Side-chain choices in a minibinder for a DUF4351 protein

A helical surface that mixes aromatic and aliphatic side chains with charged ones poses a chemical problem: a binder has to cover the oily groups while leaving the charges with water or a polar partner. Here that surface belongs to a DUF4351 domain-containing protein from Thiorhodovibrio, and the binder is a 64-residue minibinder with two helices.

Target sequence: MHIIELPKADRLRLTSRQEADLQAWIKFFKHWQEDTTMSAIDSAPVQDAWADLKRISADEDERYRALARERALSDAVTERNFALREGRQEGRKQGQAALLQRLLAKRFGPLDDSTQSRLQTATQEQLEHWSERILDAPTLSAVFDQH

Starting binder: SSPAEQARQRQIRKVRSLQRTLRKALRAMERLLRAEGDREGLREVQKGQREADGALSRMIRHAQ

Backbone model:
């Protein structure tokens, strides 16, 4: 089946150069992302436009890579700062537990493994609460009484 | 203004100049393809121009 074409009564009159450049522009808009096809085009204005597009795209790719590197560095710093903060908090808790363990042993005698484990797994709030009770509690179990 | 700001504005002007060149070329091609009755060719070049123009417009937005 053939496509019926309209009469060309208003067709533009072109020089051979103008016609060649026009055909090159058609190839550009169909194929501008295909390097092999574009490099074969024999049209100075089209080659100039393609070179500009390639240069602009390369500049944008480099800017994007620079931003990605900056984001990765910022994320790494954030991770390190979080890990340092967590380590300092854990160190304070372990120091509180060790002190409380020594004080309990001085007042109530050697602690069994169950009591030592309880101190090692305690929250910071529990350790503070028991530390307040050690001075007044009559027995070891009374230090740990919580309702 | 700073050298980085001047470079950014220069890049934006280059992108806009290229967009104008491509739009002018599109109008010339549209007149020819319509006169020849080549509807498929017209759709193809209009699609390609929209894609190229869109890519260039994104570069302007990222530079701002």
């Amino acid at each position: 089946m053939h496509i019926i074409e309209l009469p060309k009564a208003d067709r533009l009159r072109l020089t051979s150069r103008q016609e060649a450049d026009l055909q090159a522009w058609i190839k550009f808009f169909k194929h501008w992302q295909e390097d092999t096809t574009m490099s074969a085009i024999d049209s100075a204005p089209v080659q100039d436009a393609w070179a500009d597009l390639k240069r602009i795209s390369a500049d944008e790719d480099e800017r994007y890579r620079a931003l990605a590197r900056e984001r990765a560095l910022s994320d790494a710093v954030t991770e390190r700062n979080f890990a340092l903060r967590e380590g300092r908090q854990e160190g304070r808790k372990q120091g509180q537990a060790a002190l409380l363990q020594r004080l309990l042993a001085k007042r109530f005698g050697p602690l069994d493994d169950s009591t030592q484990s309880r101190l090692q797994t305690a929250t910071q709030e529990q350790l503070e609460h028991w530390s307040e009770r050690i001075l007044d509690a009559p027995t070891l179990s009374a230090v740990f009484d919580q309702h | 203004s700073s050298p980085a700001e001047q470079a950014r504005q220069r890049q934006i002007r280059k992108v806009r100049s290229l967009q104008r060149t491509l739009r002018k070329a599109l109008r010339a091609m549209e007149r020819l393809l319509r006169a020849e009755g080549d509807r498929e060719g017209l759709r193809e070049v209009q699609k390609g121009q929209r894609e190229a123009d869109g890519a260039l417009s994104r570069m302007i937005r990222h530079a701002q």

Every structure and binding outcome here comes from computation rather than measurement. Each trial makes one substitution in the working design, the best binder so far. Target residues are always labelled as such, and all others are the binder's.

Problem: How does H62Y look for binding?

Solution: Poor; predicted binding deteriorates. H62, on helix 2, has a backbone hydrogen bond with target R63. The tyrosine variant cannot be placed reliably on the target, so a poor fit for the larger ring is only an inference.

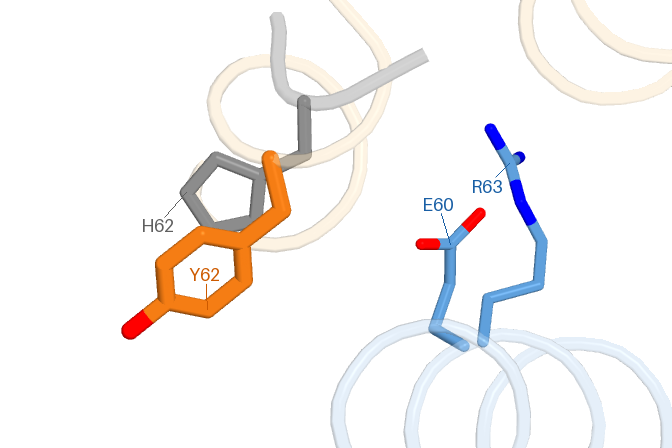
H62Y near target E60 and R63, with the old side chain gray, the new one orange and target residues blue. Each close-up shows one of several predicted models, with close polar atoms joined by dashes; some don't hold up in repeat predictions, and the text doesn't count them.

Problem: With L22P, does the binder become less sticky toward the target?

Solution: Yes, it is predicted to be far less sticky. L22, on helix 1, lies against target W25, F28 and F29, and the variant has no dependable bound arrangement. Proline probably both gives up this aromatic contact and distorts the helix.

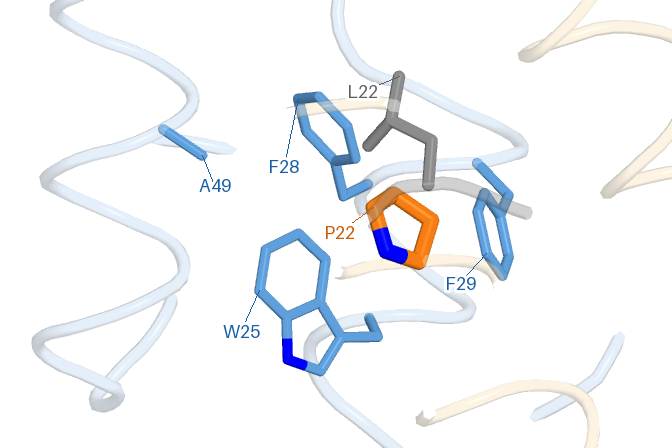
L22P beside target W25, F28, F29 and A49.

Problem: Does the E36Q variant still hold onto the target as well as before?

Solution: Yes, about as well in the model. E36, on helix 1, forms a salt bridge with target R11, while neutral glutamine makes no lasting contact. The ion pair apparently adds little, perhaps because water competes for both charges. E36 stays.

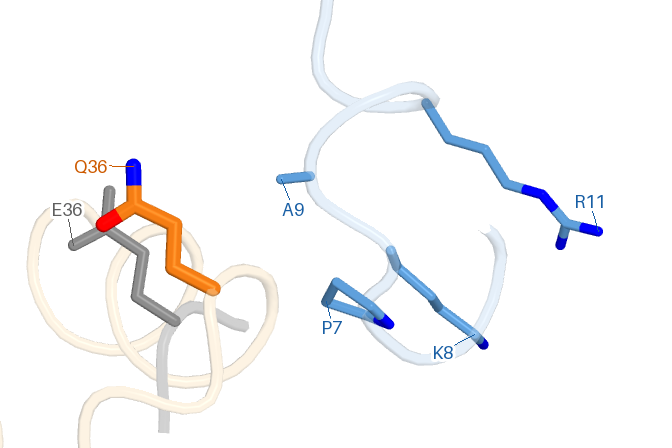
E36Q near target P7, K8, A9 and R11.

Problem: Does Q49A render the binder less effective at binding the target?

Solution: No, it is predicted to be about equally effective. Glutamine and alanine at this helix 2 position both touch target F29, suggesting that the amide is dispensable. The working design keeps Q49.

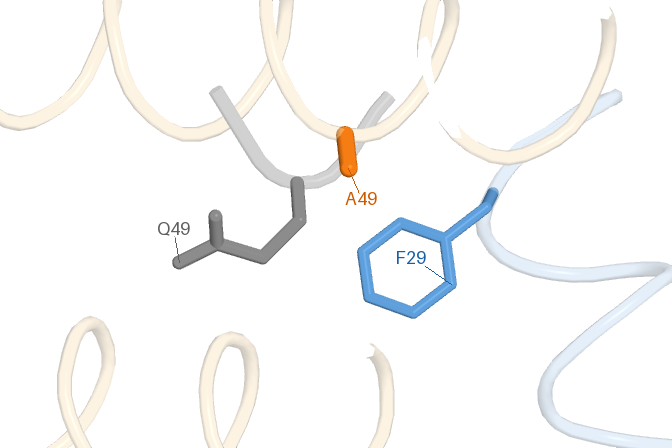
Q49A beside target F29.

Problem: What is the binding outlook for L26V?

Solution: Poor; modelled binding weakens. L26, on helix 1, has no consistent target contact and the variant's placement is uncertain, so contacts do not explain the loss. Valine's lower preference for helices may contribute.

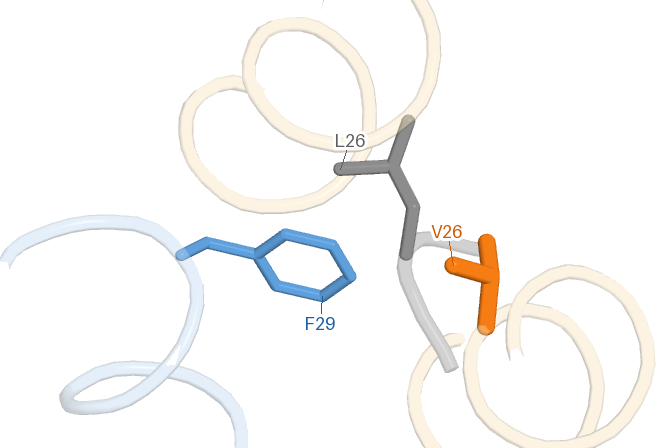
L26V near target F29.

Problem: Is the binder less sticky with L18K?

Solution: Yes, much less, by prediction. L18, on helix 1, nestles against target A49, D52 and L53, and the lysine variant finds no convincing fit. Although target D52 offers an opposite charge, burying lysine among the nonpolar neighbors probably costs more than pairing could repay.

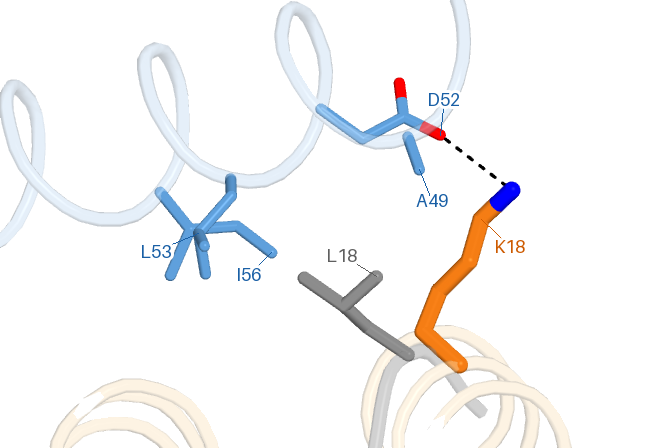
L18K beside target A49, D52, L53 and I56.

Problem: Does the M59A variant hold on as well as the working design?

Solution: Yes, and it is predicted to hold on better. M59, on helix 2, rests on target S57. With alanine the binder shifts, and A59 meets target E60. L56 gains contact with target I56, while H62 packs against and hydrogen-bonds to target R63. The smaller side chain seems to let the helix settle more favorably. M59A is carried forward.

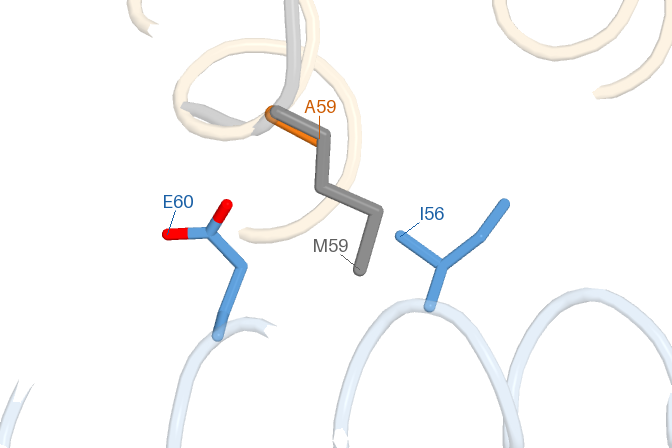
M59A near target I56 and E60, with the old binder laid onto the new pose.

Problem: Does H62F make the binder less effective?

Solution: Yes, far less effective in the model. H62 now hydrogen-bonds to target E60 and R63 and leans on the arginine. Phenylalanine's ring has no polar atoms to make such bonds, a plausible cause, though the variant yields no trustworthy complex to inspect.

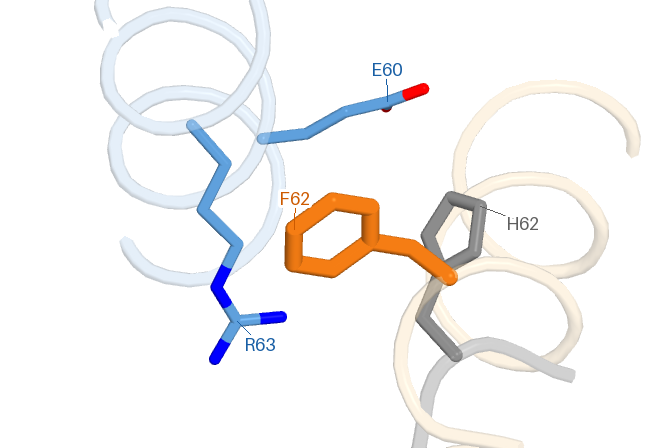
H62F beside target E60 and R63.

Problem: How does R58N look for binding?

Solution: Unremarkable, with predicted binding about unchanged. Arginine and asparagine at this helix 2 position both only graze target E60, so the positive charge appears to contribute little. R58 is retained.

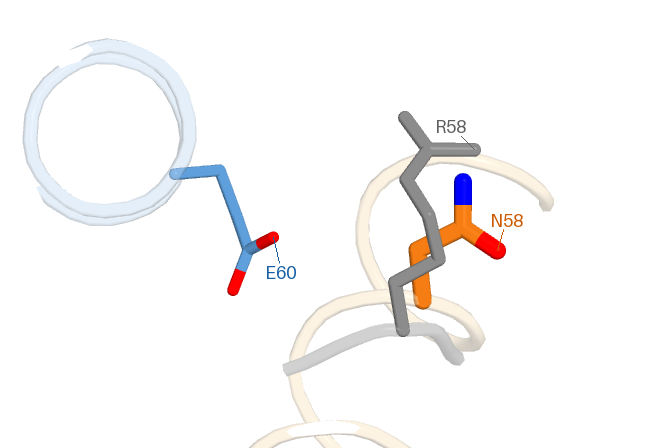
R58N near target E60.

Problem: Does K14A leave the binder less sticky?

Solution: No, it is computed to be about equally sticky. K14, on helix 1, forms a salt bridge with target D52 but also sits near the positive target R55. Alanine engages neither, so losing an attraction and a repulsion together may roughly cancel. K14 stays.

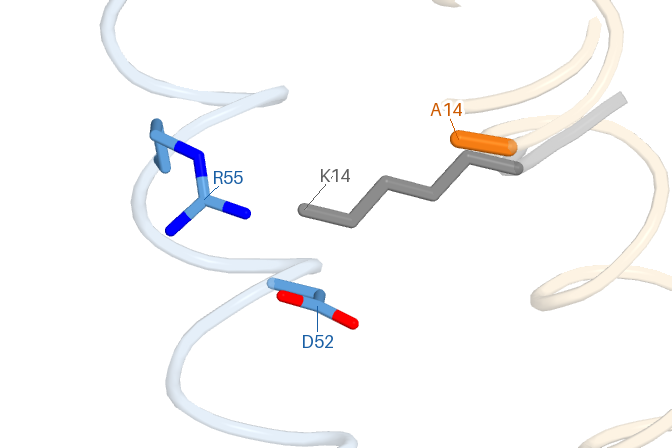
K14A near target D52 and R55.

Problem: Does the G48M variant keep its hold on the target?

Solution: No, its predicted hold is far weaker. G48, on helix 2, just brushes target F29 and W32. The variant has no well-defined docking, and methionine may be too bulky for the way this helix lies across the target.

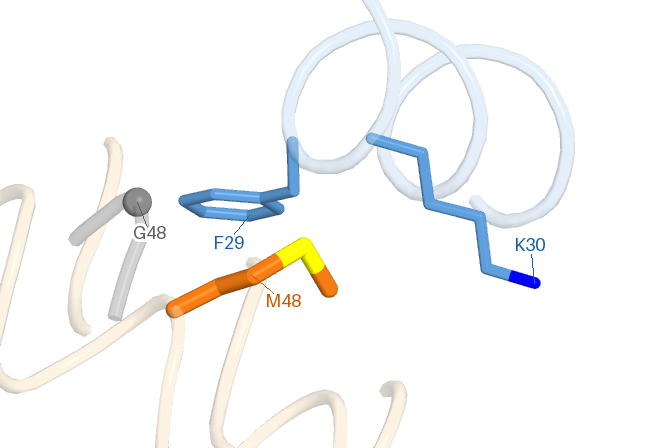
G48M near target F29 and K30.

Problem: Does L56F render the binder less effective?

Solution: Yes, predicted binding falls sharply. L56, on helix 2, fits against target L53 and I56, whereas the variant cannot be positioned with confidence. Both side chains are hydrophobic, so the likely difficulty is the size and flat shape of the ring.

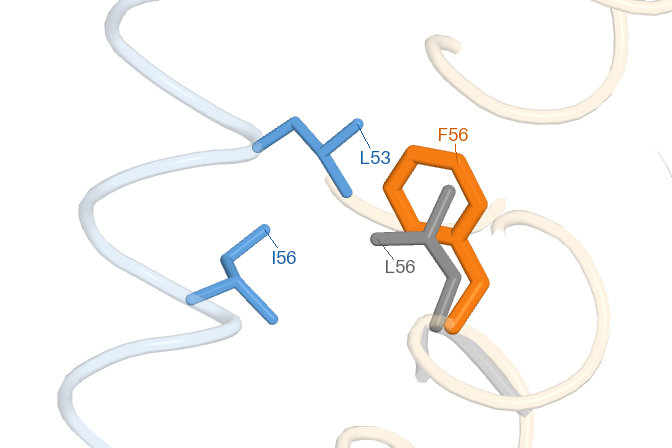
L56F beside target L53 and I56, with the variant laid onto the earlier design's pose.

Problem: What are the binding prospects for L22K?

Solution: Very poor; modelled binding deteriorates greatly. Leucine covers target W25, F28 and F29, and no reliable complex emerges with lysine. Since lysine, unlike proline, is comfortable in a helix, this position appears to need nonpolar character as well as an intact backbone.

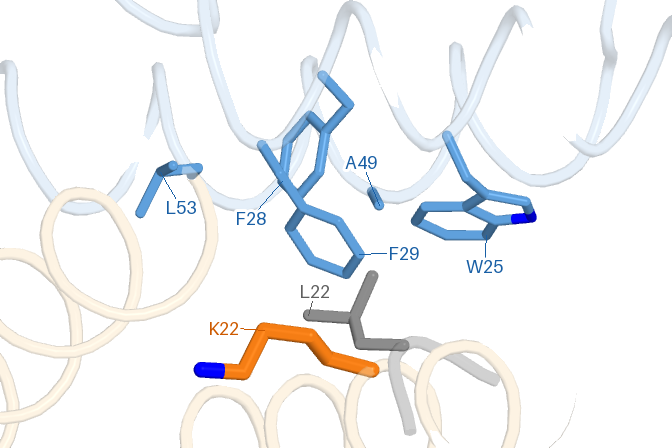
L22K among target W25, F28, F29, A49 and L53.

Problem: With A52E, does the binder become less sticky?

Solution: Yes, it is expected to be much less sticky. A52, on helix 2, touches target L53 in the working design. The variant's binding geometry is unresolved, but glutamate would probably shed water in this oily spot without finding a compensating charge.

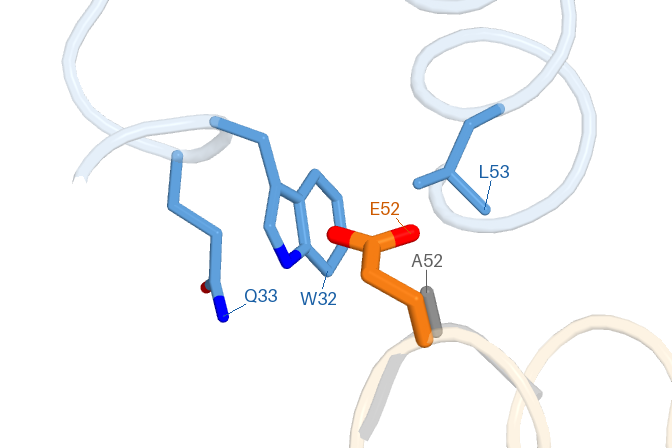
A52E near target W32, Q33 and L53, with the variant laid onto the earlier design's pose.

Problem: Does the H62S variant hold on as well as before?

Solution: No, it holds on less well in the prediction. Serine keeps the hydrogen bond to target E60 and still touches target R63, but no longer hydrogen-bonds to it. A59 also loses contact with target E60. Serine may be too short to link both partners.

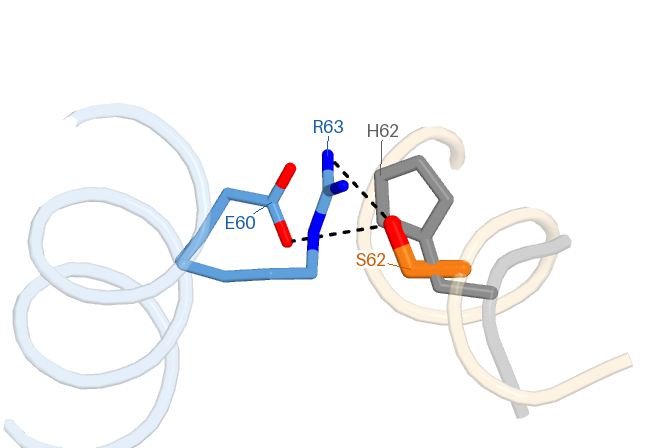
H62S beside target E60 and R63.

Problem: With M59A in place, does H62Y make the binder less effective?

Solution: Yes, it is again predicted to be less effective. Tyrosine lies against target R63 but makes neither of histidine's hydrogen bonds, and A59 parts from target E60. Together, the replacements at this position suggest that both histidine's size and its polar nitrogens matter.

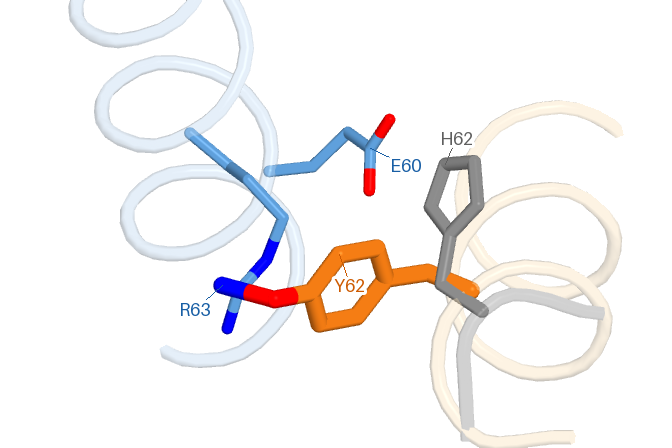
H62Y beside target E60 and R63.

Problem: How does A52V look for binding?

Solution: Promising: predicted binding improves. Alanine contacts only target L53, while valine keeps that contact and also reaches target W32. Set beside the glutamate result, this suggests room for a little more bulk, provided it is nonpolar. A52V joins M59A in the working design.

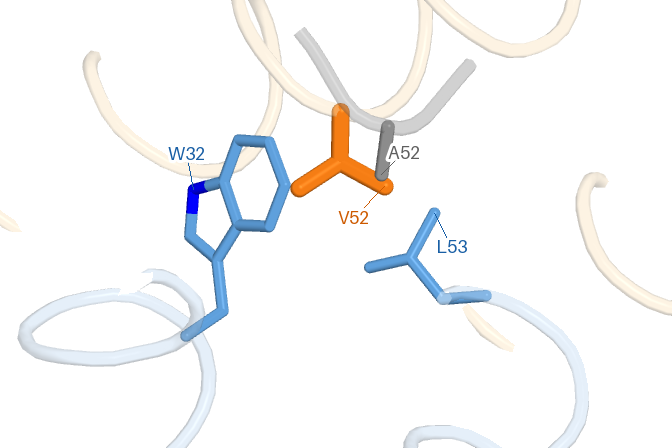
A52V beside target W32 and L53.

Problem: Is the binder less sticky with M29A?

Solution: No, it becomes stickier in the model. M29, on helix 1, contacts target L22, W25, I26 and F29, whereas alanine only skims target L22 and I26. In exchange, binder L26 now meets target F29 and binder L33 meets target I26. Methionine may be propping these neighbors away from the surface. M29A is carried forward too.

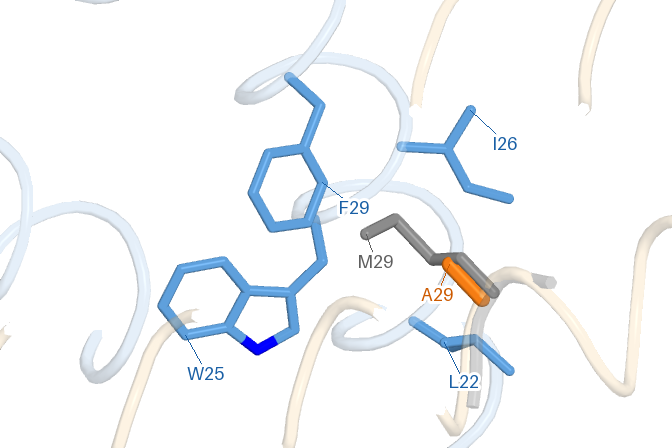
M29A near target L22, W25, I26 and F29.

Problem: Added to this working design, does G48M preserve the hold on the target?

Solution: No, the predicted hold is weaker. Glycine lightly touches target F29 and W32. Methionine presses on target F29, but binder L22 loses that same ring and binder E44 loses its salt bridge to target K30. The new contact seems to displace more useful ones, so G48 stays.

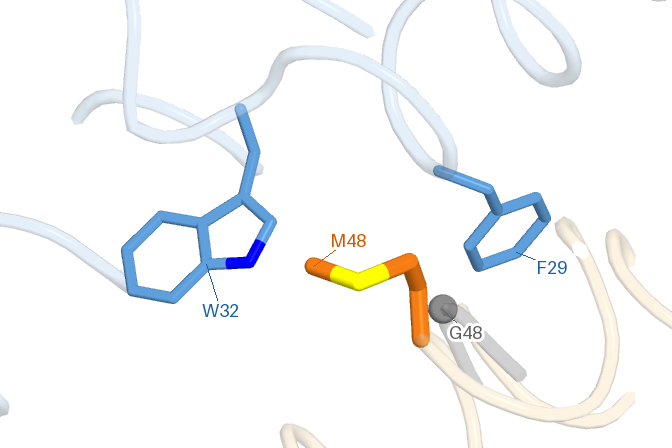
G48M near target F29 and W32.

The best design overall is M29A+A52V+M59A. It is predicted to bind far better than the starting binder, and its interface is modelled with confidence.

Final binder: SSPAEQARQRQIRKVRSLQRTLRKALRAAERLLRAEGDREGLREVQKGQREVDGALSRAIRHAQ

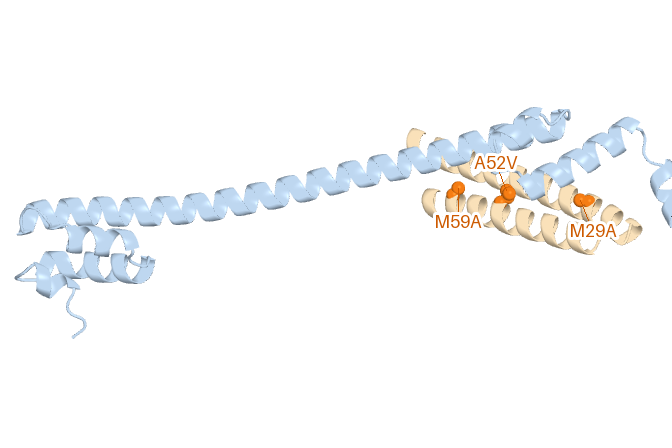
The final complex, with the target pale blue, the binder pale orange and the side chains of M29A+A52V+M59A as orange spheres.

For this target, the predictions favor a closely fitted hydrophobic face spread over both binder helices. On helix 1, L18 covers target A49, D52 and L53, and L22 covers target W25, F28 and F29, with V15, T21, A25, L26, L32 and L33 extending the surface. On helix 2, V45 meets target I26, F29 and K30, valine at 52 spans target W32 and L53, and leucine at 56 suits target L53 and I56.

They also favor small residues at binder positions 29, 48 and 59, apparently so that other side chains can reach the target. Among polar groups, histidine is the best residue tried at 62, where it hydrogen-bonds to target E60 and R63. E44 pairs with target K30, though no trial isolates its value. Positions 14, 36, 49 and 58 each tolerate the one substitution tried.

The predictions disfavor charge at binder positions 18, 22 and 52, proline at 22, valine at 26, methionine at 48, phenylalanine at 56, and serine or a larger aromatic ring at 62. What they reward is a side chain sized to let the whole face fit, even when it touches less of the target itself.